The target is a CPCC family cysteine-rich protein from Micromonospora taraxaci: MAEAGSGTYACPCCRHPTLEGRGHFQICFACGWEDDGQDDEDADTVWGGPNGSLSLTEARRAYAERPVSLADARRAFAERQARWERRRRRPAPETG

The starting binder is a nanobody: EVQLVESGGGLVQPGGSLRLSCVGSGRTDLILAMGWYRQAPGQEPEFLARIMIYGLTNYADSVKGRFTISRDLAKSTVYLQMDYLKPEDTAVYYCNAGLGGRKGHAWGQGTQVTVSS

In silico complex, binder last:
């Protein structure tokens, strides 16, 4: 819960539990879909906005070509956070 | 928390090319996507392109085939290569970063692109 990269709601694109809630414009860290509230009933309609001209159906199809396991997605996200933490600590400014 | 700075705008002739850059700083570990929007005077903002941290791209139909988004994850930088520019591409171009944990979006200050004929 405290770490970014977890959630309890399934992303409508990849179905991984990566969202903290539905319809809050959170970006799924596993597949990149920005959750505007679309789901199965609206999947063929392009809503525009943050997903641009991509319908949920198209996003699902694109994801299916290169799927990612939840474990791999979590590891990739955690590795990026760890890299950022190391940058903050690596070269300390010299006192001047 | 996340600051974005665009560069690369300017005046270009129709048919010409321009490359925009956007550098992120601060809590860049929160960034899950970076992208570009534009707004011409008197018009609503228009989505152009977005790239996710693992490489998936999405383009507006109006620019597909002419604009290419790319990134350098190590530098937290996103680029927009714009080819075959037209007068109707004239606008202020904004960098955008989508953030994790429901932190919303960060926006840059904008850079002017003018395609004069």
């Amino acid at each position: 819960m405290a770490e970014a990269g977890s959630g309890t709601y399934a992303c409508p694109c990849c179905r991984h539990p990566t969202l903290e809630g539905r319809g809050h414009f959170q970006i799924c860290f596993a597949c990149g879909w920005e959750d505007d509230g679309q789901d199965d009933e609206d999947a063929d309609t392009v809503w525009g906005g943050p997903n641009g001209s991509l319908s949920l159906t198209e996003a699902r199809r694109a994801y299916a070509e290169r799927p990612v396991s939840l474990a791999d997605a979590r590891r990739a996200f955690a590795e990026r956070q760890a890299r950022w933490e190391r940058r903050r600590r690596r070269p300390a400014p010299e006192t001047g | 928390e996340v600051q974005l700075v665009e560069s690369g705008g300017g005046l270009v002739q129709p048919g010409g090319s321009l490359r925009l850059s956007c550098v992120g700083s601060g809590r860049t570990d929160l960034i899950l996507a970076m992208g570009w929007y534009r707004q011409a005077p008197g018009q609503e903002p228009e989505f152009l392109a977005r790239i996710m941290i693992y490489g998936l791209t999405n383009y507006a139909d109006s620019v597909k085939g002419r604009f290419t988004i790319s990134r350098d994850l190590a530098k937290s930088t996103v680029y927009l290569q714009m080819d075959y520019l037209k007068p109707e591409d004239t606008a202020v171009y904004y960098c955008n970063a989508g953030l994790g944990g429901r932190k919303g979006h960060a926006w840059g200050q904008g850079t002017q692109v003018t395609v004069s004929s």

Numbering is sequential along each chain, with no antibody scheme. Nothing here is measured in a lab: the structures and the outcomes are all computed.

The site spans the target's strands around I27 and E34, loops at F29–C31 and P50–L54, and a helix carrying F77, R80, Q81 and W84. The binder starts with CDR1 along the helix, CDR2 over the loops and CDR3 near the strands. Each trial is compared with the parent sequence, the best design up to that point.

## Trial 1

G26L/L32M/M52S/G101H lowers predicted affinity, and the complex has no reliable pose. In the parent sequence, the binder's L32 rests on target I27, F29 and F77, its M52 on target G32, and its G26 backbone hydrogen-bonds to target W84. Any of these may be disturbed.

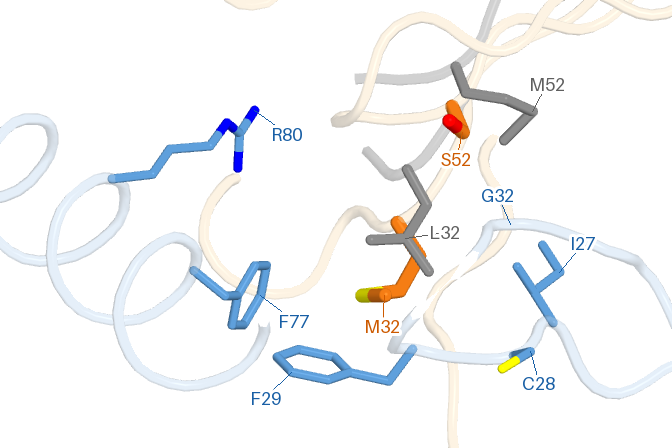
L32M/M52S near target I27, F29, G32 and F77, with old side chains gray, new ones orange and target residues blue. Dashes in these pictures mark polar contacts in a single prediction; the discussion ignores those that don't recur across predictions.

## Trial 2

With I53L/G101E, predicted affinity is about unchanged. In CDR2, L53 settles against target R80, which isoleucine only grazed, while E101 in CDR3 finds no lasting partner. The pose shifts, gaining contact with target V68 and A73 but losing backbone hydrogen bonds to R80 and the salt bridge to E34. These may cancel, and the parent sequence stays.

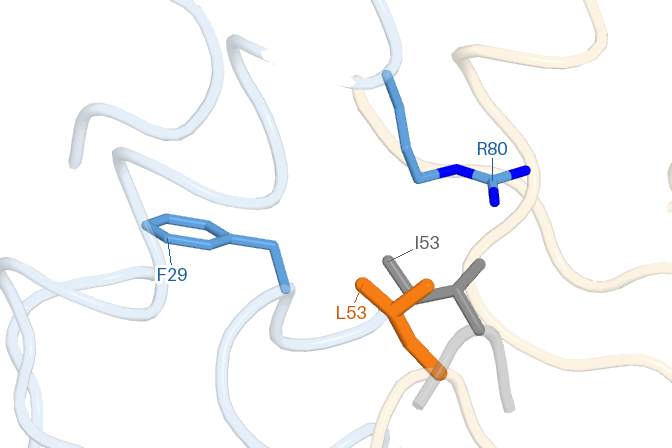
I53L beside target F29 and R80.

## Trial 3

R27S/D29L/Y54N/N58D is a poorer predicted binder, with no dependable pose. The swaps replace two CDR1 side chains lying on target W84, the CDR2 ring covering target A30 and C31, and an amide bonded to the backbone of target N51. Their effects cannot be separated.

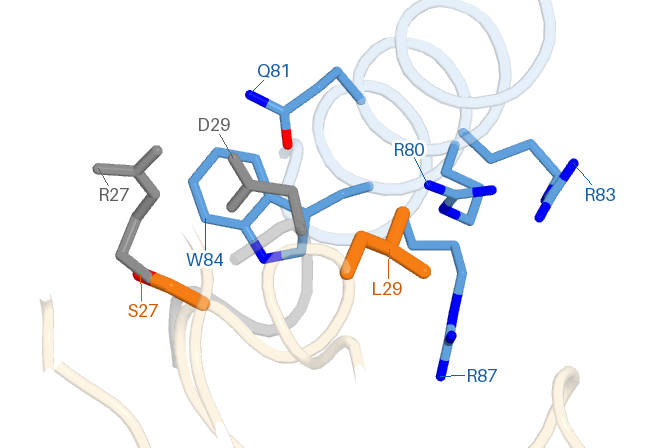
D29L/R27S beside target R80, Q81 and W84.

## Trial 4

The modelled interface deteriorates with D29T/Y54L, and the binder's placement becomes uncertain. Threonine may fit target Q81 and W84 less well than aspartate, or leucine may be a poor substitute for a flat ring over target A30 and C31.

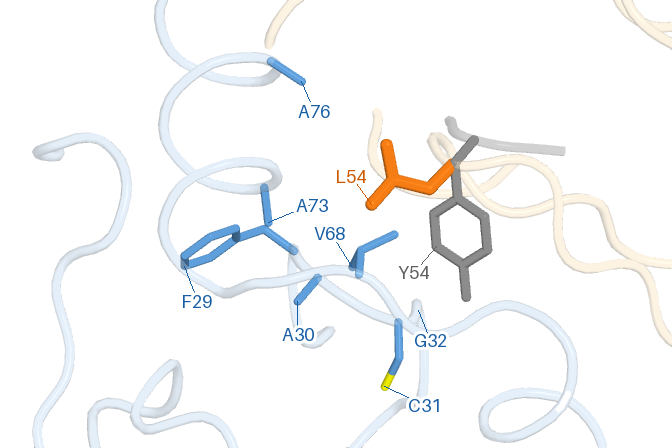
Y54L near target A30, C31 and V68.

## Trial 5

I53L/Y54F leaves predicted affinity essentially level. The binder's L53 again meets target R80, and F54 keeps target A30 while trading C31 for A73 and A76. The tyrosine hydroxyl seems dispensable when the ring remains. Neither swap is kept.

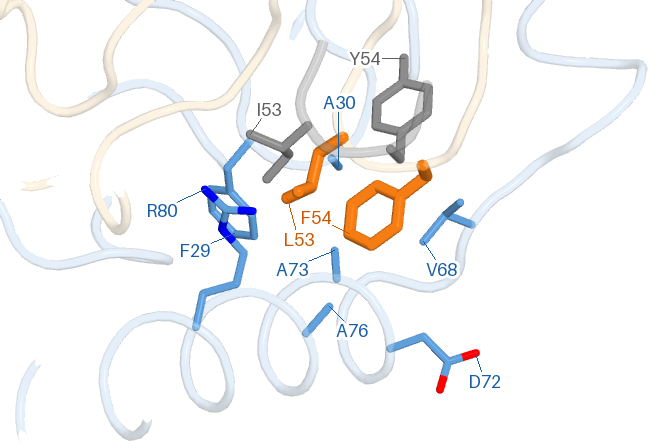
Y54F/I53L among target A30, A73, A76 and R80.

## Trial 6

Predicted affinity rises sharply with I53F/N58Y/G100M/K103N. Where isoleucine hardly reached the target, the binder's F53 lies against target F29, A73, A76 and F77. Its Y58 exchanges target N51 and L54 for a hydrogen bond to the C31 backbone and contact with A62. In CDR3, M100 newly reaches target F77, while position 103 stays out of contact.

Burying more nonpolar surface plausibly outweighs losing the salt bridge to target E34 as the pose shifts, though no swap can be credited alone. All four enter the parent sequence.

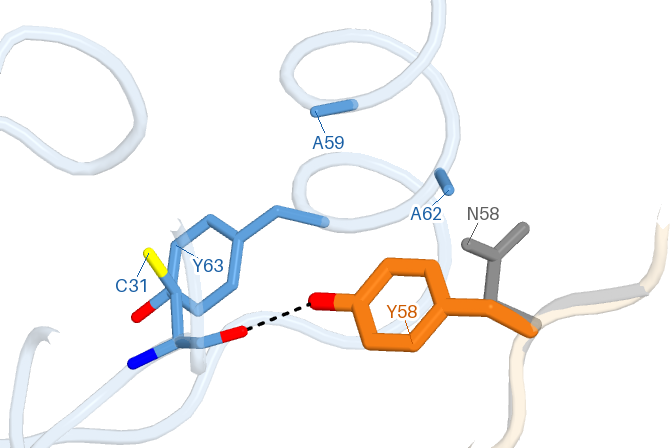
N58Y near target C31 and A62, with the old binder superposed on the new pose.

## Trial 7

L32I/L56F is a better predicted binder. In CDR1, I32 keeps target I27 and F29 but releases F77. In CDR2, F56 extends leucine's contact with target R66 to A62 and Y63, so the broader ring may be the larger contributor. Both swaps are carried forward.

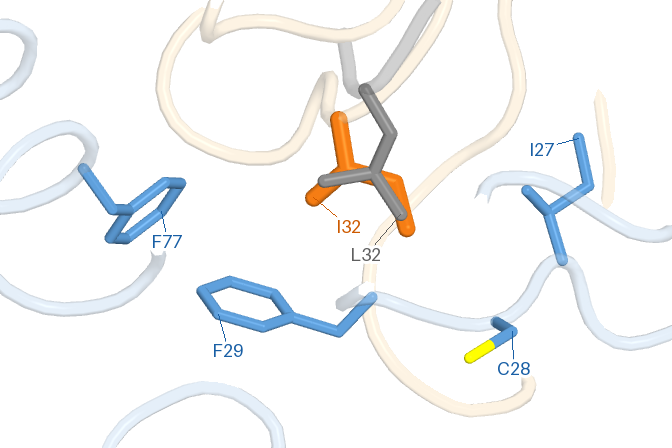
L32I beside target I27, F29 and F77.

## Trial 8

With R50L/Y54I/Y58A/G98A, predicted affinity falls steeply and no convincing pose emerges. In the parent sequence, the binder's R50 again pairs with target E34 and hydrogen-bonds to G32, P50 and N51, none of which a leucine side chain can do. The binder's Y54 and Y58 also lose their rings and hydroxyls, which bond to the backbone of target A30 and C31. Much of CDR2's anchoring probably goes at once.

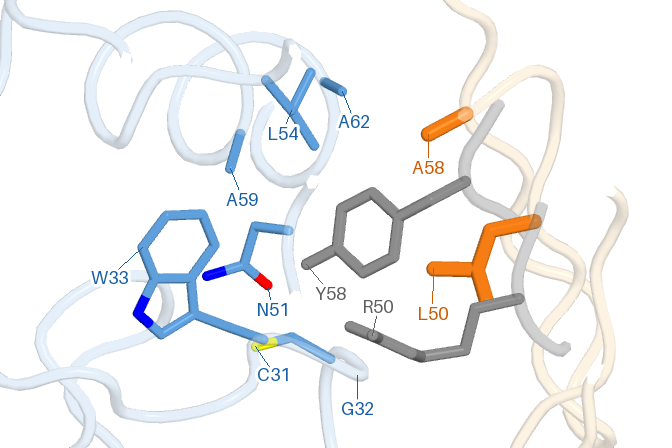
Y58A/R50L near target C31, G32, N51 and L54.

## Trial 9

M52L/Y58N gives lower predicted affinity. The binder's L52 covers much the same loop as methionine, trading target F29 for A30. Its N58 keeps only target L54, losing the C31 hydrogen bond and contact with G32, A59 and A62. The missing tyrosine is the likelier cause.

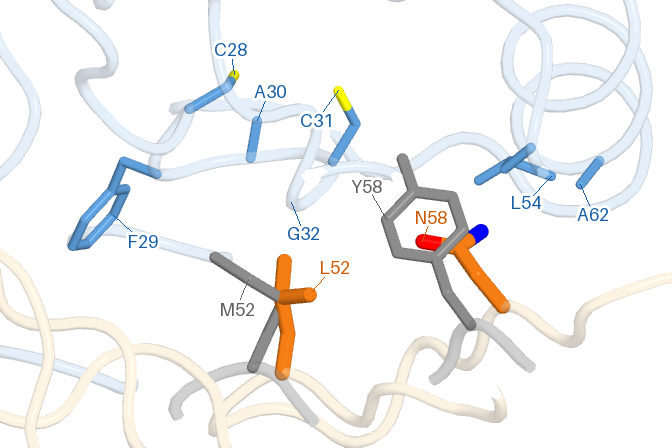
Y58N/M52L around target A30, C31, G32 and L54.

## Trial 10

F53V/R102Q makes a poorer predicted binder. The binder's V53 touches only target R80, apparently too short for the hydrophobic patch that phenylalanine covered, and CDR1 loses backbone hydrogen bonds to target R80 and Q81. A new hydrogen bond from Q102 in CDR3 to target E20 does not make up the difference.

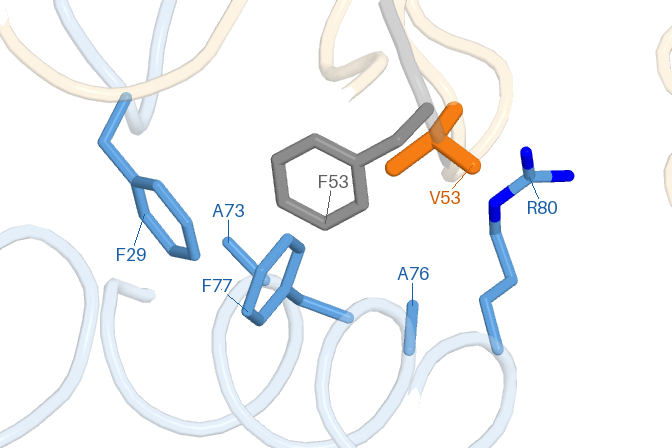
F53V facing target F29, A73, A76, F77 and R80.

## Trial 11

The modelled interface deteriorates badly under M52I/F53V/F56Q/H105Y, leaving no trustworthy pose. Two CDR2 rings disappear, one from the patch around target F77 and one from target Y63. The CDR3 histidine that hydrogen-bonds to target E34 is also replaced, so several losses may add up.

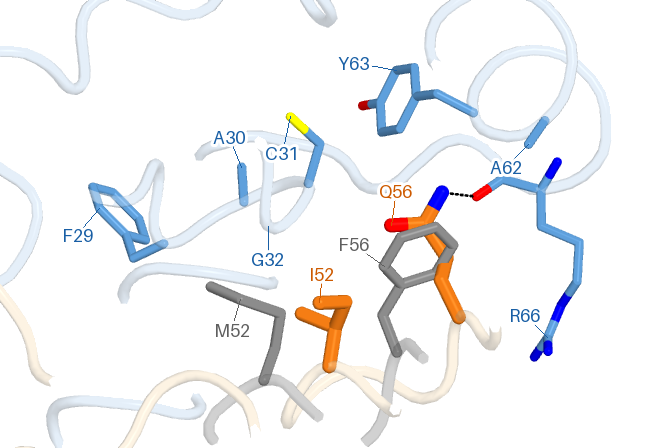
F56Q/M52I near target C31, G32, Y63 and R66.

## Trial 12

Predicted affinity is much lower with F53I/F56T/Y58N/G101K. The binder's I53 retains only target F77, T56 just brushes target V68, and N58 scarcely reaches target L54. Its K101 has no stable contact. Shrinking three aromatic side chains together probably strips away too much packing.

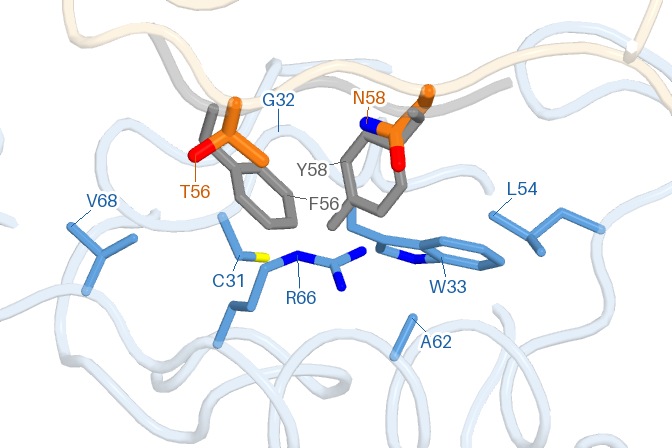
Y58N/F56T near target C31, L54, A62 and V68.

## Trial 13

With D29F/Y58V, predicted affinity falls. The binder's F29 adds contact with target F77 but loses a backbone hydrogen bond to Q81. Its V58, like asparagine earlier, reaches only target L54, suggesting that position 58 needs tyrosine's length or hydroxyl and not merely a nonpolar group.

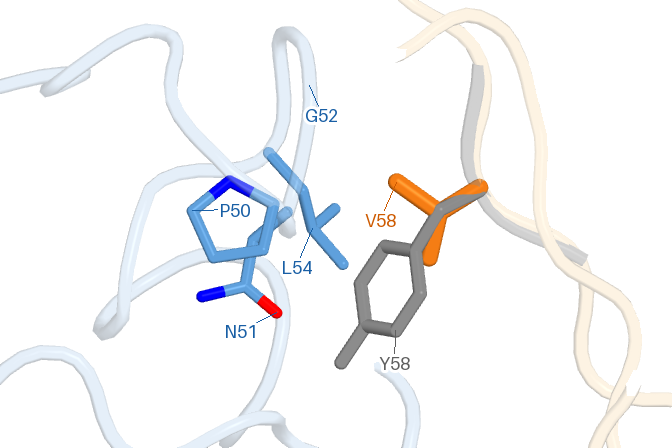
Y58V near target N51 and L54, with the old binder superposed on the new pose.

## Trial 14

The modelled interface improves with T28I/G101S. In CDR1, I28 replaces a hydrogen bond to target W84 with nonpolar packing, which should suit the broad indole ring. In CDR3, S101 only skims target E20, Q26 and I27. A salt bridge also forms between binder D61 and target R61, so the gain may be shared. Both swaps join the parent sequence.

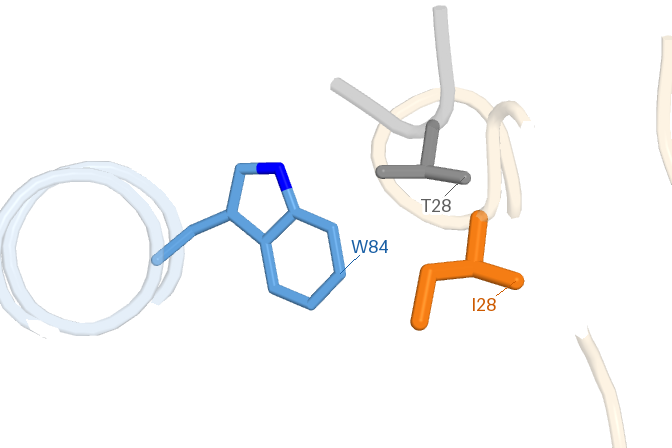
T28I beside target W84.

## Trial 15

L30I/I31S is a much poorer predicted binder. The binder's position 30 still grazes target R80, position 31 keeps its backbone hydrogen bond to it, and CDR3 even gains polar contacts. The contacts do not explain the drop; these side chains might help shape CDR1.

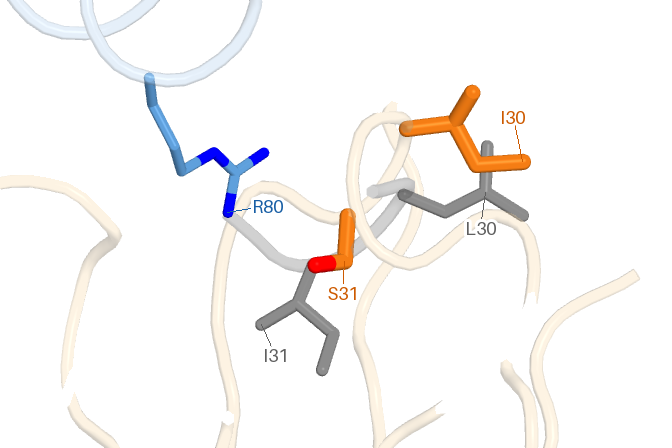
I31S/L30I beside target R80.

## Trial 16

Predicted affinity is higher with M52G/Y54F. The binder's G52 gives up nearly all of methionine's contact with target C31 and G32. As the pose shifts, the binder's F54 loses the hydrogen bond to target A30 but adds F29 and A76 to its packing against A30, V68 and A73. Y54F accompanied no gain in trial 5, so the benefit may depend on the room left by glycine or on the swaps adopted since. Both are kept.

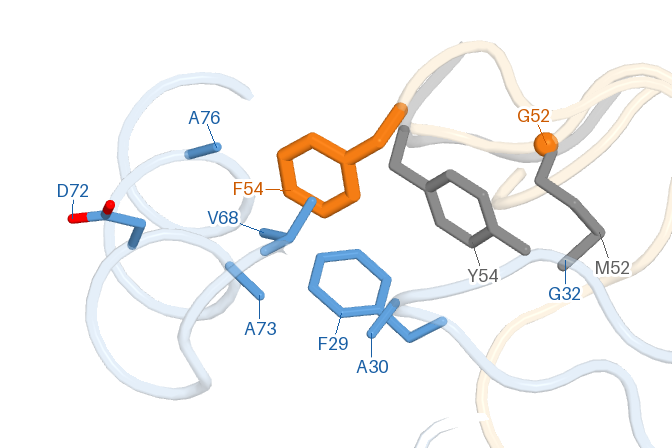
Y54F/M52G among target F29, A30, G32, V68 and A76, with the old binder superposed on the new pose.

## Trial 17

F54R/R102H sends predicted affinity far down, with no well-defined pose. Arginine brings a charge to the nonpolar patch that held the binder's F54, and histidine at binder position 102 probably cannot maintain the salt bridge to target E20. Either could be costly.

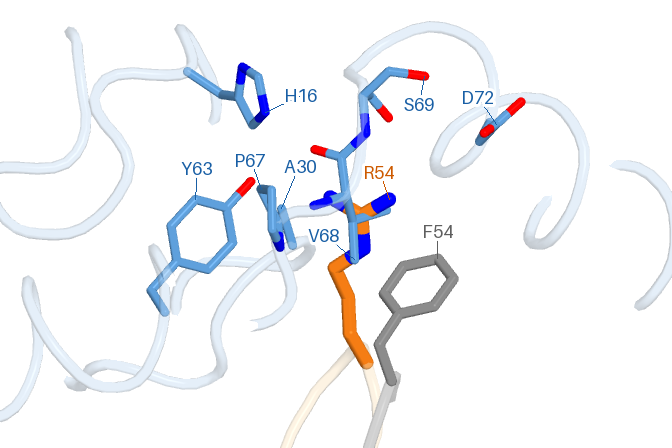
F54R near target A30, Y63 and V68, with the variant superposed on the earlier design's pose.

## Trial 18

With I31R/F53L, the modelled interface deteriorates severely and the pose is unresolved. The binder's R31 would put a positive charge near target R80, while L53 removes the ring lying on target A76, F77 and R80. Leucine matched isoleucine here earlier, but may not match phenylalanine.

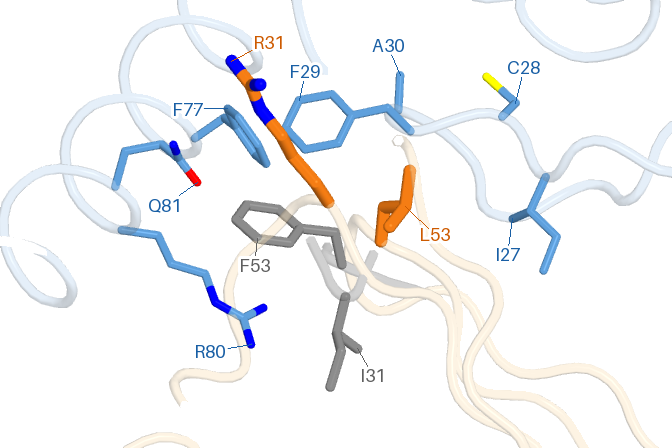
F53L/I31R near target F29, F77 and R80, with the variant superposed on the earlier design's pose.

## Trial 19

D29S/I32Y has far lower predicted affinity and no credible pose. Serine may be too short to reproduce the hydrogen bond from binder D29 to target Q81. Tyrosine may crowd the space that binder I32 fills between target I27, F29 and F77.

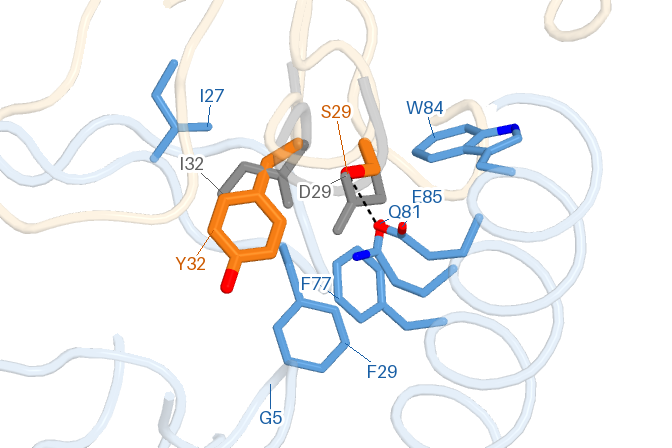
I32Y/D29S near target I27, F29, F77 and Q81, with the surrounding W84 also drawn.

## The final design

The best design comes from trial 16 and is a far better predicted binder than the start, with a confidently modelled interface. It carries T28I/L32I/M52G/I53F/Y54F/L56F/N58Y/G100M/G101S/K103N.

Its sequence is: EVQLVESGGGLVQPGGSLRLSCVGSGRIDLIIAMGWYRQAPGQEPEFLARIGFFGFTYYADSVKGRFTISRDLAKSTVYLQMDYLKPEDTAVYYCNAGLMSRNGHAWGQGTQVTVSS

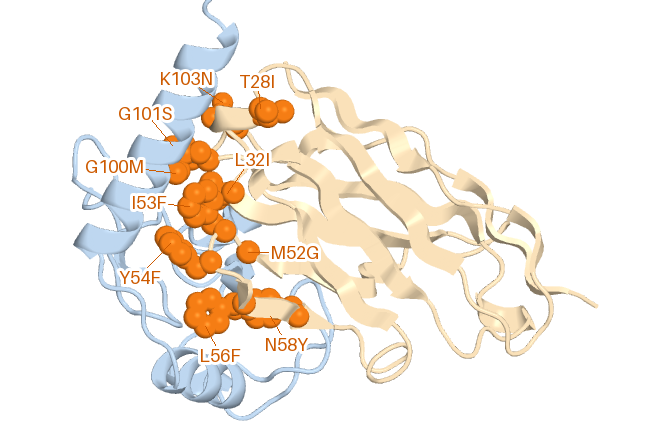
The whole final complex, with the target pale blue, the binder pale orange and side chains that differ from the start as orange spheres.

## What the target wants

The predictions favor an aromatic CDR2, although every swap was tested alongside others. The binder's F53 and F54 cover the hydrophobic surface formed by target F29, A30, V68, A73, A76 and F77. Its F56 lies on target C31 and Y63, and its Y58 combines packing with hydrogen bonds to the backbone of target C31 and W33. Nearby, binder position 52 can do without a side chain.

Aliphatic residues suit the flanks, with binder I28 on target W84, I32 between target I27, F29 and F77, and M100 on target F29 and F77. The favored polar contacts pair binder R50 with target E34 and the nearby backbone, binder R102 and S101 with target E20, and binder D29 with target Q81.

The predictions argue against smaller side chains at binder positions 53, 56 and 58, and against a non-aromatic residue at 54. More tentatively, they discourage a bulky ring at 32 and replacing the binder's D29, L30, I31, R50 or R102.